# Fitting a helical minibinder to a fungal BTB domain protein

A largely helical site that mixes greasy side chains with polar and charged ones poses a chemical problem: a binder must cover the hydrophobic surface without stranding polar groups away from water. Here the target is a BTB domain-containing protein from Atheliaceae, and the binder has 64 residues. Every structure and binding outcome below is predicted by modelling, and none is measured.

Target sequence: MSSPTSTTFDFPDTESTGGIPPSRTPSPAPTFNSRHYTRDDVAVFKVVNQLFRINRTLLDKETDMIPHGEDPIELTNIKPEDFEILLDYLTLGTRYDKKPFTVVDWASVITVSSIYGMQRVLNVACKSVMDQQKAFFDQQNPQSNGSCAGAGFDRATCGLYFLIREKGTVNHLGTY

Starting binder: SKEMDEFLEFVYAYLKIRKAFGFSKAERRKIALEGIKKTLRKAGAEELFNEEFKRRFEELVEEV

Predicted structure:
Amino acid sequence: MSSPTSTTFDFPDTESTGGIPPSRTPSPAPTFNSRHYTRDDVAVFKVVNQLFRINRTLLDKETDMIPHGEDPIELTNIKPEDFEILLDYLTLGTRYDKKPFTVVDWASVITVSSIYGMQRVLNVACKSVMDQQKAFFDQQNPQSNGSCAGAGFDRATCGLYFLIREKGTVNHLGTY
Amino acid sequence: SKEMDEFLEFVYAYLKIRKAFGFSKAERRKIALEGIKKTLRKAGAEELFNEEFKRRFEELVEEV
């Protein structure tokens, strides 16, 4: 019952015009750009009572610790408010309303990035908090460049830099 | 005051960050209180450690 006939359909409309082919240099095959050839890998995450539908590559480029599984994937150790701010950081670099992150916003980023081992993000957020702390004290006495009465604020209370050191195996030497 | 509000934002942020690094509530409260008292003493501003500040601080400790 097989038809072994291999009749090839000749496609007469493919004839080149003029008999003179366009002069072409061989084009090299295109390559994939190493930075900007992204995958779409959409997943739904459940955080307490909220659902987040995102390209999970946003998270997976920063850490291996994001669970896999059937949608919705539950994230049990974080608050939706903190996850929202982390996602704003990863997509925008700012708050959703385009205002700069406050120190409290950066604390949300630090919380989630610490839990999920997003070391690059954690380092950026910690530095940002420390930069805002320095700016706050410098505003108290611009002439003294941080040597005013307000400069007596104890870094152990607000000292994010030393907390990172503590996690990273350095001691509390600067917490005074 | 405006300065107290901003100062308490840093206090809140650091309580939250210490929690993320595995400090217990009791440890976070203790470390924060010692640092606050030292800072206010050095600045000659211990009157800022009043009942309003203490109330807001305790709310932050529970909120984190």
């Amino acid at each position: 019952m097989s038809s072994p006939t291999s009749t090839t359909f000749d496609f007469p409309d493919t004839e080149s015009t003029g008999g003179i082919p366009p002069s072409r240099t061989p084009s090299p095959a295109p390559t994939f750009n190493s930075r900007h050839y992204t995958r779409d890998d959409v997943a739904v995450f459940k955080v307490v009572n909220q659902l987040f539908r995102i390209n999970r590559t946003l998270l997976d480029k920063e850490t291996d610790m994001i669970p896999h599984g059937e949608d919705p994937i539950e994230l049990t150790n974080i608050k939706p408010e903190d996850f929202e701010i982390l996602l704003d950081y990863l997509t925008l670099g700012t708050r959703y309303d385009k205002k700069p992150f406050t120190v409290v916003d950066w604390a949300s980023v630090i919380t989630v990035s610490s839990i999920y081992g997003m070391q690059r993000v954690l380092n950026v957020a910690c530095k940002s908090v420390m930069d805002q702390q320095k700016a706050f004290f410098d505003q108290q006495n611009p002439q003294s460049n941080g040597s005013c009465a307000g400069a007596g604020f104890d870094r152990a209370t607000c000292g994010l830099y030393f907390l990172i050191r503590e996690k990273g195996t350095v001691n509390h030497l600067g917490t005074y | 005051s405006k300065e107290m509000d901003e100062f308490l934002e840093f206090v809140y942020a650091y309580l939250k960050i210490r929690k993320a690094f595995g400090f217990s509530k009791a440890e976070r409260r203790k470390i924060a209180l010692e640092g606050i008292k030292k800072t206010l003493r050095k600045a000659g501003a211990e009157e800022l450690f009043n009942e309003e500040f203490k109330r807001r601080f305790e709310e932050l400790v529970e909120e984190v």

Each candidate mutates the binder and is compared with its parent, the best design so far. Mutations carry forward only where stated.

## Thr39Val

Problem: Does Thr39Val weaken the predicted interaction?

Solution: Yes, it does. In binder helix 2, Thr39 rests against target Phe153. Valine swaps a hydroxyl for a methyl, and the candidate has no reliable pose to explain why that matters.

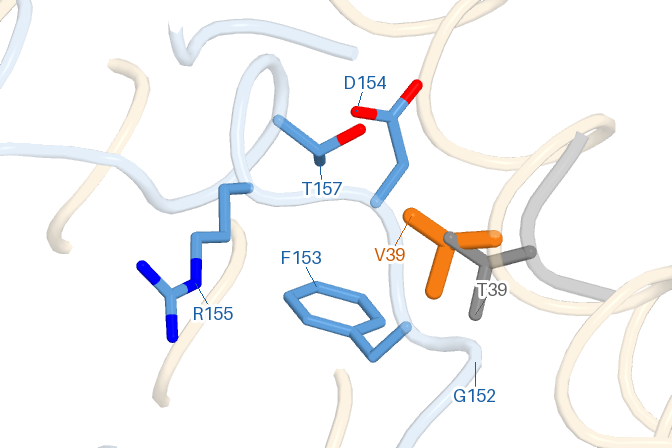
Thr39Val near target Phe153 and Asp154, with the old side chain gray, the new one orange and target residues blue. The close-ups each come from a single predicted structure, whose polar contacts are dashed; only those that persist from model to model count as bonds in the text.

## Ile17Trp

Problem: Would Ile17Trp hurt the binder's modelled grip?

Solution: Yes, predicted binding weakens greatly. Ile17, in binder helix 1, nestles among target Ala107, Ile110, Leu160 and Leu163. With tryptophan the binder finds no dependable placement, suggesting that the indole is too large for this hydrophobic patch.

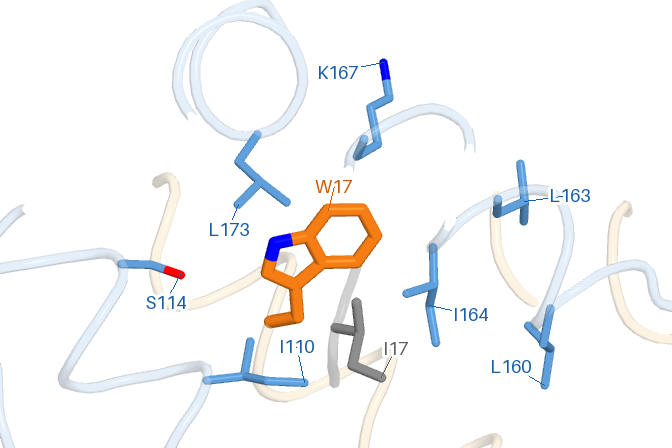
Ile17Trp beside target Ile110, Leu160 and Leu163.

## Glu6Phe+Ala43Phe

Problem: True or false: Glu6Phe+Ala43Phe would outperform the best design so far in predicted binding.

Solution: False, it would underperform. Binder Glu6 in helix 1 touches target Phe136, while binder Ala43 in helix 2 has no lasting contact. The candidate's pose is uncertain, and neither mutation can be blamed alone.

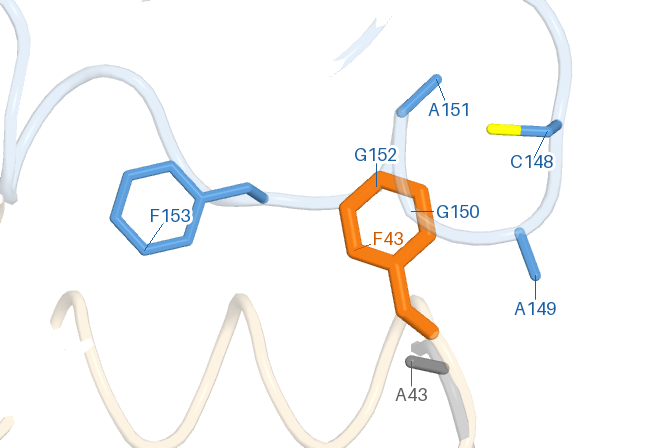
Ala43Phe with target Cys148, Ala149 and Phe153.

## Ala43Trp

Problem: Does Ala43Trp weaken the modelled interaction?

Solution: No, the predicted interaction tightens, and Trp43 carries forward. Unlike alanine, it reaches target Phe137 and Gln140, plausibly burying more surface. The binder also shifts: its Phe21 gains target Ile110, its Val64 backbone hydrogen-bonds to target Lys79, and its Ile17 leaves target Leu160.

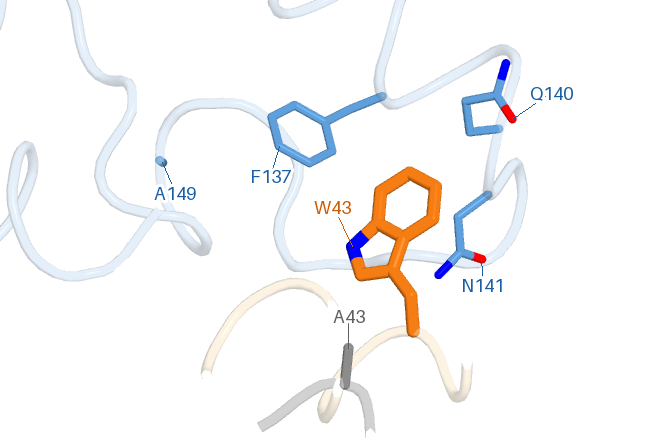
Ala43Trp with target Phe137 and Gln140.

## Glu9Thr+Ile17Asn

Problem: Would Glu9Thr+Ile17Asn hurt the predicted grip?

Solution: Yes, modelled binding falls sharply. Beforehand, binder Glu9 in helix 1 meets target Val104, and binder Ile17 meets target Ala107 and Ile110. Afterwards no trustworthy pose emerges. A polar amide probably suits the greasy patch poorly, though the mutations are not tested separately.

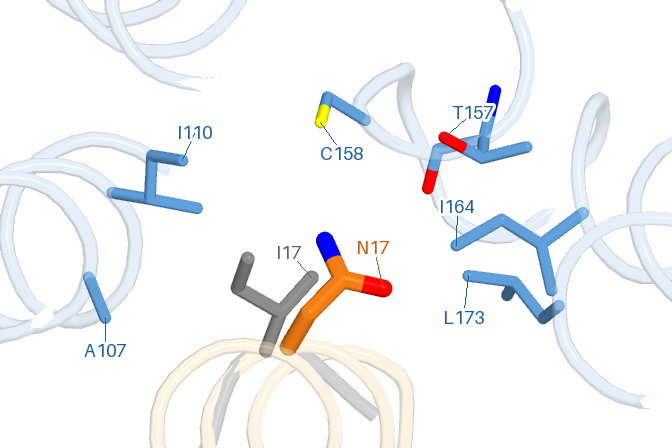
Ile17Asn with target Ala107, Ile110 and Ile164.

## Phe21Met

Problem: True or false: Phe21Met would improve predicted binding.

Solution: False, it would fall short. Phe21, late in binder helix 1, lies against target Ile110 and Ile164; methionine meets target Leu173 instead. Although the shifted binder's Thr39 gains a hydrogen bond to the target Gly159 backbone, a flexible chain may cover the original patch less well than a ring.

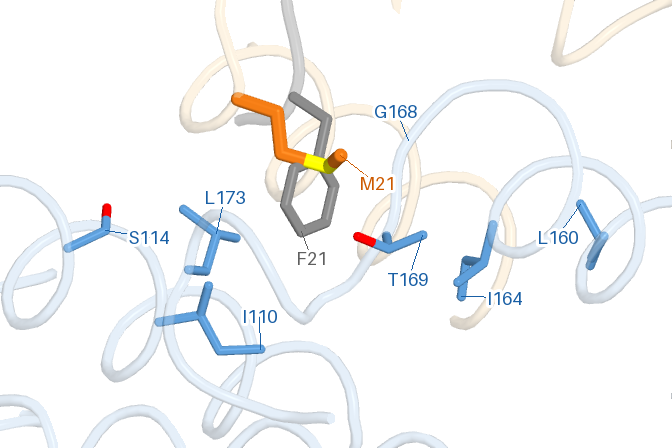
Phe21Met with target Ile110, Ile164 and Leu173.

## Gly35Leu

Problem: Does Gly35Leu weaken the computed interaction?

Solution: Yes, it does. Leucine in binder helix 2 reaches target Gly159, where glycine has no stable contact. However, the binder moves, parting its Tyr14 from target Val129 and Gln133, and its Phe21 from target Ile110. The added bulk may unseat helix 1.

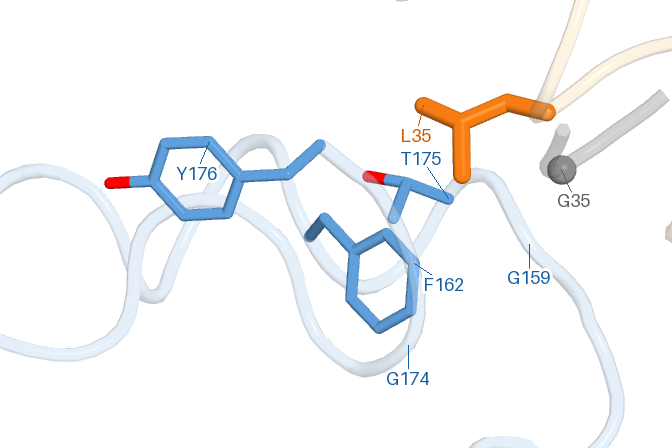
Gly35Leu with target Gly159 and Phe162.

## Phe10Arg

Problem: Would Phe10Arg loosen the modelled hold on the target?

Solution: Yes, predicted binding is far weaker. Phe10 in binder helix 1 fits among target Val103, Gln132, Gln133 and Phe136; arginine retains only Phe136. The displaced binder also loses its Ala20 contact with target Thr111 and its Trp43 contact with target Phe137. A charged chain seems a poor substitute for this ring.

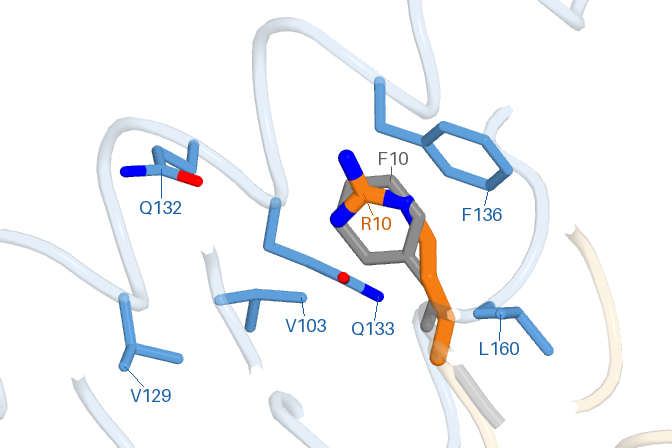
Phe10Arg with target Val103, Gln132, Gln133 and Phe136.

## Phe23Asn

Problem: True or false: Phe23Asn would beat the best design so far in modelled binding.

Solution: False, it would do worse. Neither side chain at this binder loop position consistently touches the target. The pose changes, bringing binder Phe21 to target Ser114 and Val170 but drawing binder Tyr14 away from target Val129 and Gln133. The effect appears indirect.

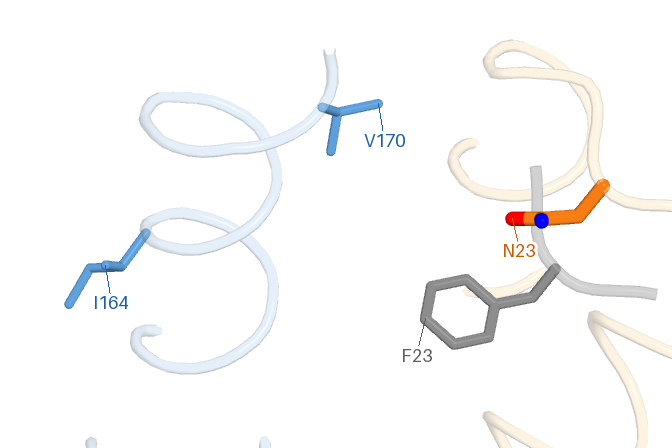
Phe23Asn with target Ile164 and Val170.

## Glu34Arg+Lys38Met

Problem: Does Glu34Arg+Lys38Met weaken the predicted interaction?

Solution: No, it is essentially unaffected, and the pair is not retained. The pose shifts, but neither binder helix 2 position engages the target steadily before or after, which may explain the tolerance.

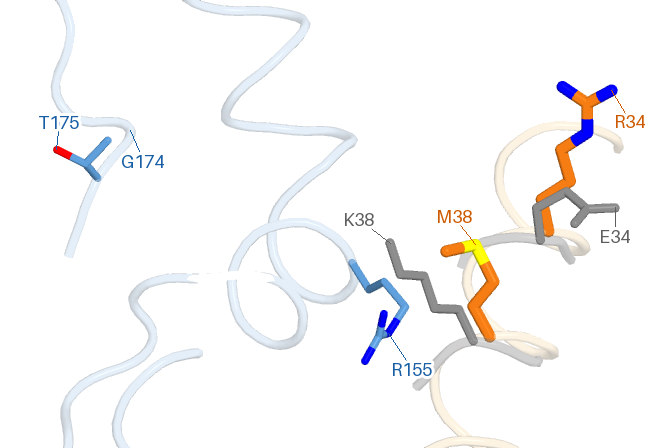
Glu34Arg+Lys38Met with target Arg155, Gly174 and Thr175.

## Tyr12Trp

Problem: Would Tyr12Trp hurt the computed grip?

Solution: Yes, binding is expected to weaken. Either ring in binder helix 1 leans on target Val104. The altered pose even brings binder Ile17 to target Leu160 and binder Phe21 to target Ser114, so the contacts do not explain the decline.

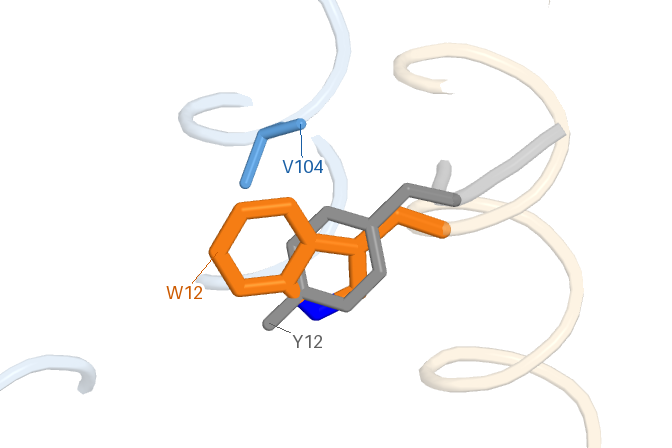
Tyr12Trp beside target Val104.

## Arg18Glu+Trp43Phe

Problem: True or false: Arg18Glu+Trp43Phe would outperform the best design so far in computed binding.

Solution: False, it would underperform. Binder position 18 in helix 1 lacks a steady partner with either charge. Binder Phe43 keeps target Phe137, loses target Gln140 and hydrogen-bonds through its backbone to target Asn141. As the binder shifts, its Phe21 leaves target Ile110. Either mutation could be responsible.

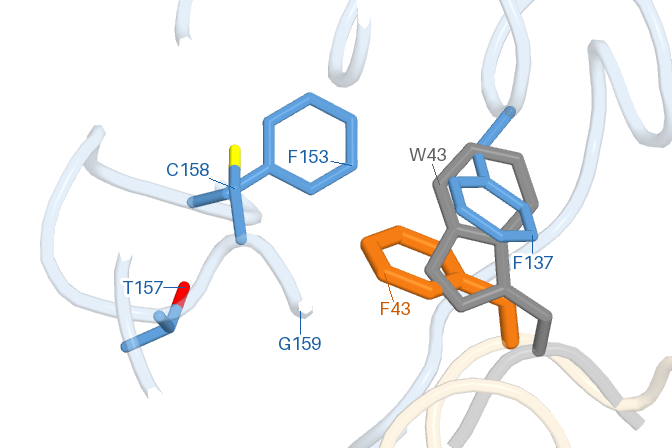
Trp43Phe with target Phe137 and Phe153.

## Phe7Trp+Ile36Val

Problem: Does Phe7Trp+Ile36Val weaken the modelled interaction?

Solution: No, predicted binding strengthens, and both mutations carry forward. In binder helix 1, Phe7 touches target Phe136, whereas tryptophan spans target Phe136 and Phe137. In binder helix 2, Val36 meets target Phe153, where isoleucine has no regular partner. Binder Ile17 also regains target Leu160. Broader hydrophobic packing probably helps, though this candidate cannot apportion the credit.

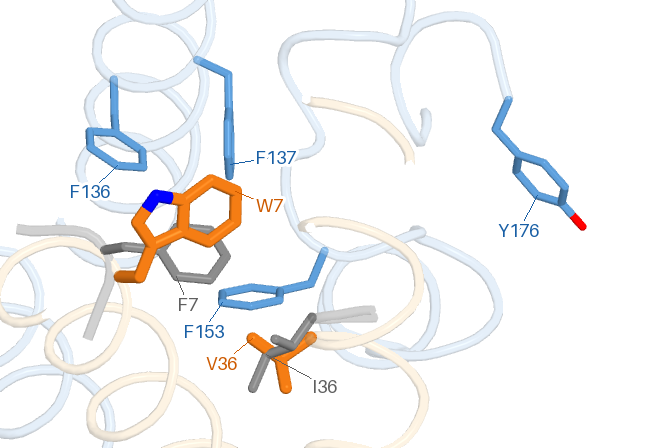
Phe7Trp+Ile36Val with target Phe136, Phe137 and Phe153.

## Phe10Glu+Arg18Leu

Problem: Would Phe10Glu+Arg18Leu hurt the predicted grip?

Solution: Yes, computed binding drops steeply. Binder Phe10 sits among target Val103, Gln132, Gln133, Phe136 and Phe153, while binder Arg18 only grazes target Gly159 and Leu160. The candidate cannot be placed reliably. Trading the ring for a charge is the likelier cause, echoing Phe10Arg, but Arg18Leu may contribute.

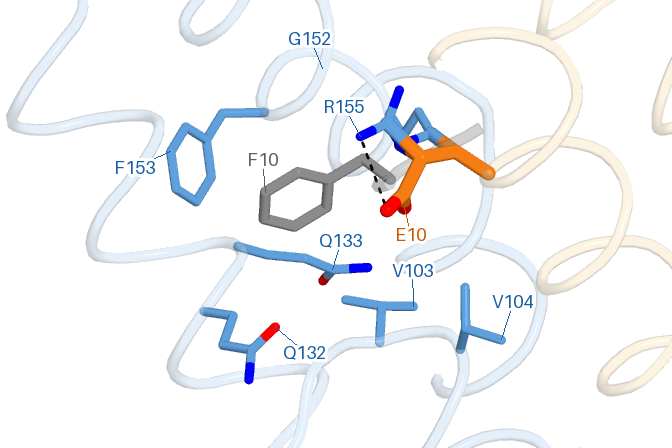
Phe10Glu with target Val103, Gln132, Gln133 and Phe153.

## Trp7Phe

Problem: True or false: Trp7Phe would strengthen predicted binding.

Solution: False, it would bind less well in the model. The smaller ring keeps target Phe136 but loses target Phe137, and binder Ile17 slips from target Leu160. Because binder Val36 stays, this reversal isolates a benefit from Trp7, plausibly its wider aromatic face.

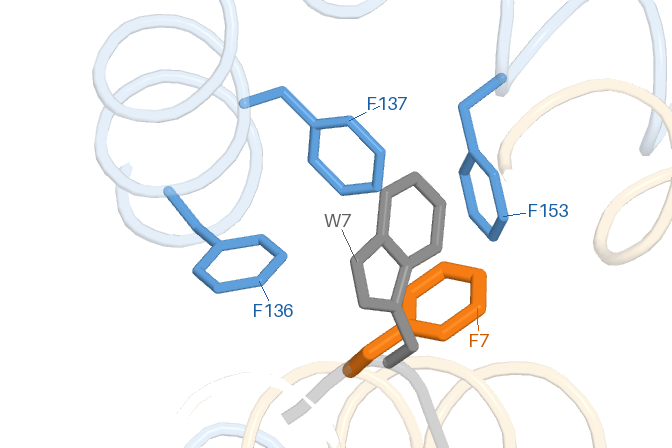
Trp7Phe with target Phe136, Phe137 and Phe153.

## Tyr14Ser

Problem: Does Tyr14Ser weaken the computed interaction?

Solution: No, the modelled interaction tightens, and Ser14 carries forward. Tyr14 in binder helix 1 contacts target Val129, Phe153 and Leu160 and hydrogen-bonds to target Gln133; serine keeps only Leu160. The binder resettles: its Trp7 leaves target Phe137 to touch target Ala156 and hydrogen-bond to that backbone, and its Phe10 gains target Thr157. The smaller residue may make room for this target loop.

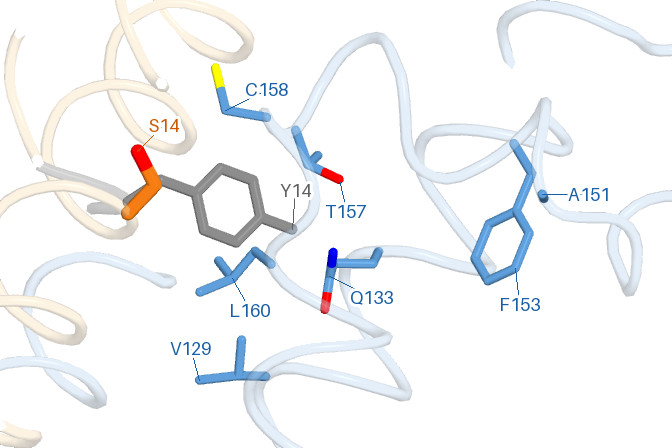
Tyr14Ser with target Val129, Gln133, Thr157 and Leu160.

## Phe10Tyr+Ile17Tyr

Problem: Would Phe10Tyr+Ile17Tyr hurt the modelled grip?

Solution: Yes, predicted binding is much weaker. Binder Phe10 lies amid target Val103, Gln132, Gln133, Phe136 and Thr157, and binder Ile17 amid target Ala107, Ile110, Val129, Leu160 and Ile164. The tyrosines yield no convincing pose. Buried hydroxyls or crowding could explain this, with neither mutation isolated.

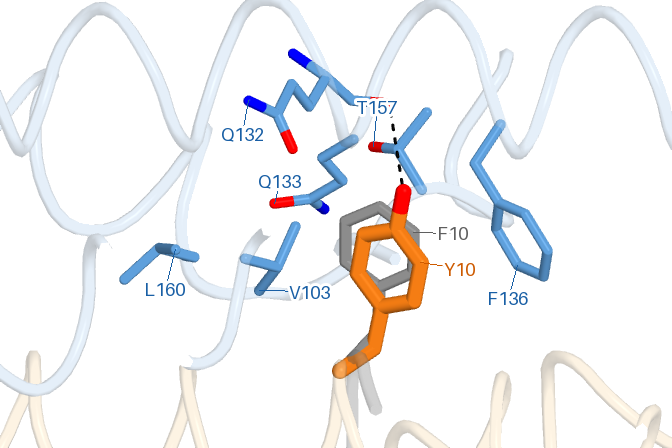
Phe10Tyr with target Val103, Gln133, Phe136 and Thr157.

## What this target wants

The best design overall is Phe7Trp+Tyr14Ser+Ile36Val+Ala43Trp, with a confidently modelled interface and far better predicted binding than the start.

Final binder: SKEMDEWLEFVYASLKIRKAFGFSKAERRKIALEGVKKTLRKWGAEELFNEEFKRRFEELVEEV

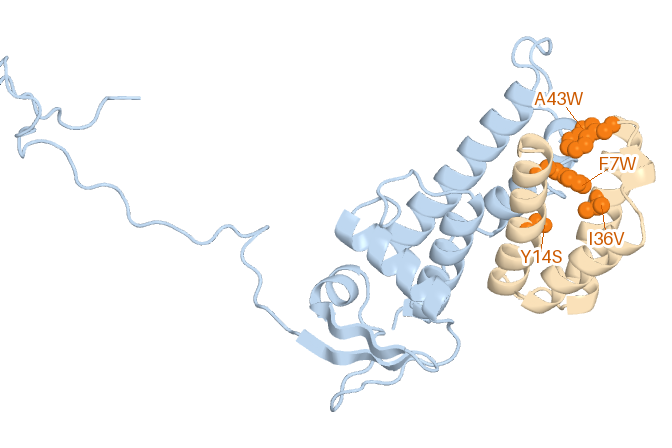
The final complex, with the target pale blue, the binder pale orange and side chains that differ from the start as orange spheres.

The predictions favor an interface carried by binder helix 1: a broad indole at position 7 against target Phe136 and Ala156, phenylalanine at 10 between target Val103 and Phe136, compact aliphatic isoleucine at 17, and an aromatic ring at 21 beside target Ile110. They prefer small serine to tyrosine at binder position 14, and tyrosine to tryptophan at 12. Binder Lys16 forms a salt bridge with target Asp82, though no candidate tests it.

In binder helix 2, tryptophan at 43 is favored when introduced, although neither it nor Val36 keeps a steady contact in the final model. The predictions argue against leucine at binder position 35 and asparagine at 23, and most strongly against charge at 10 and bulky or polar replacements at 17.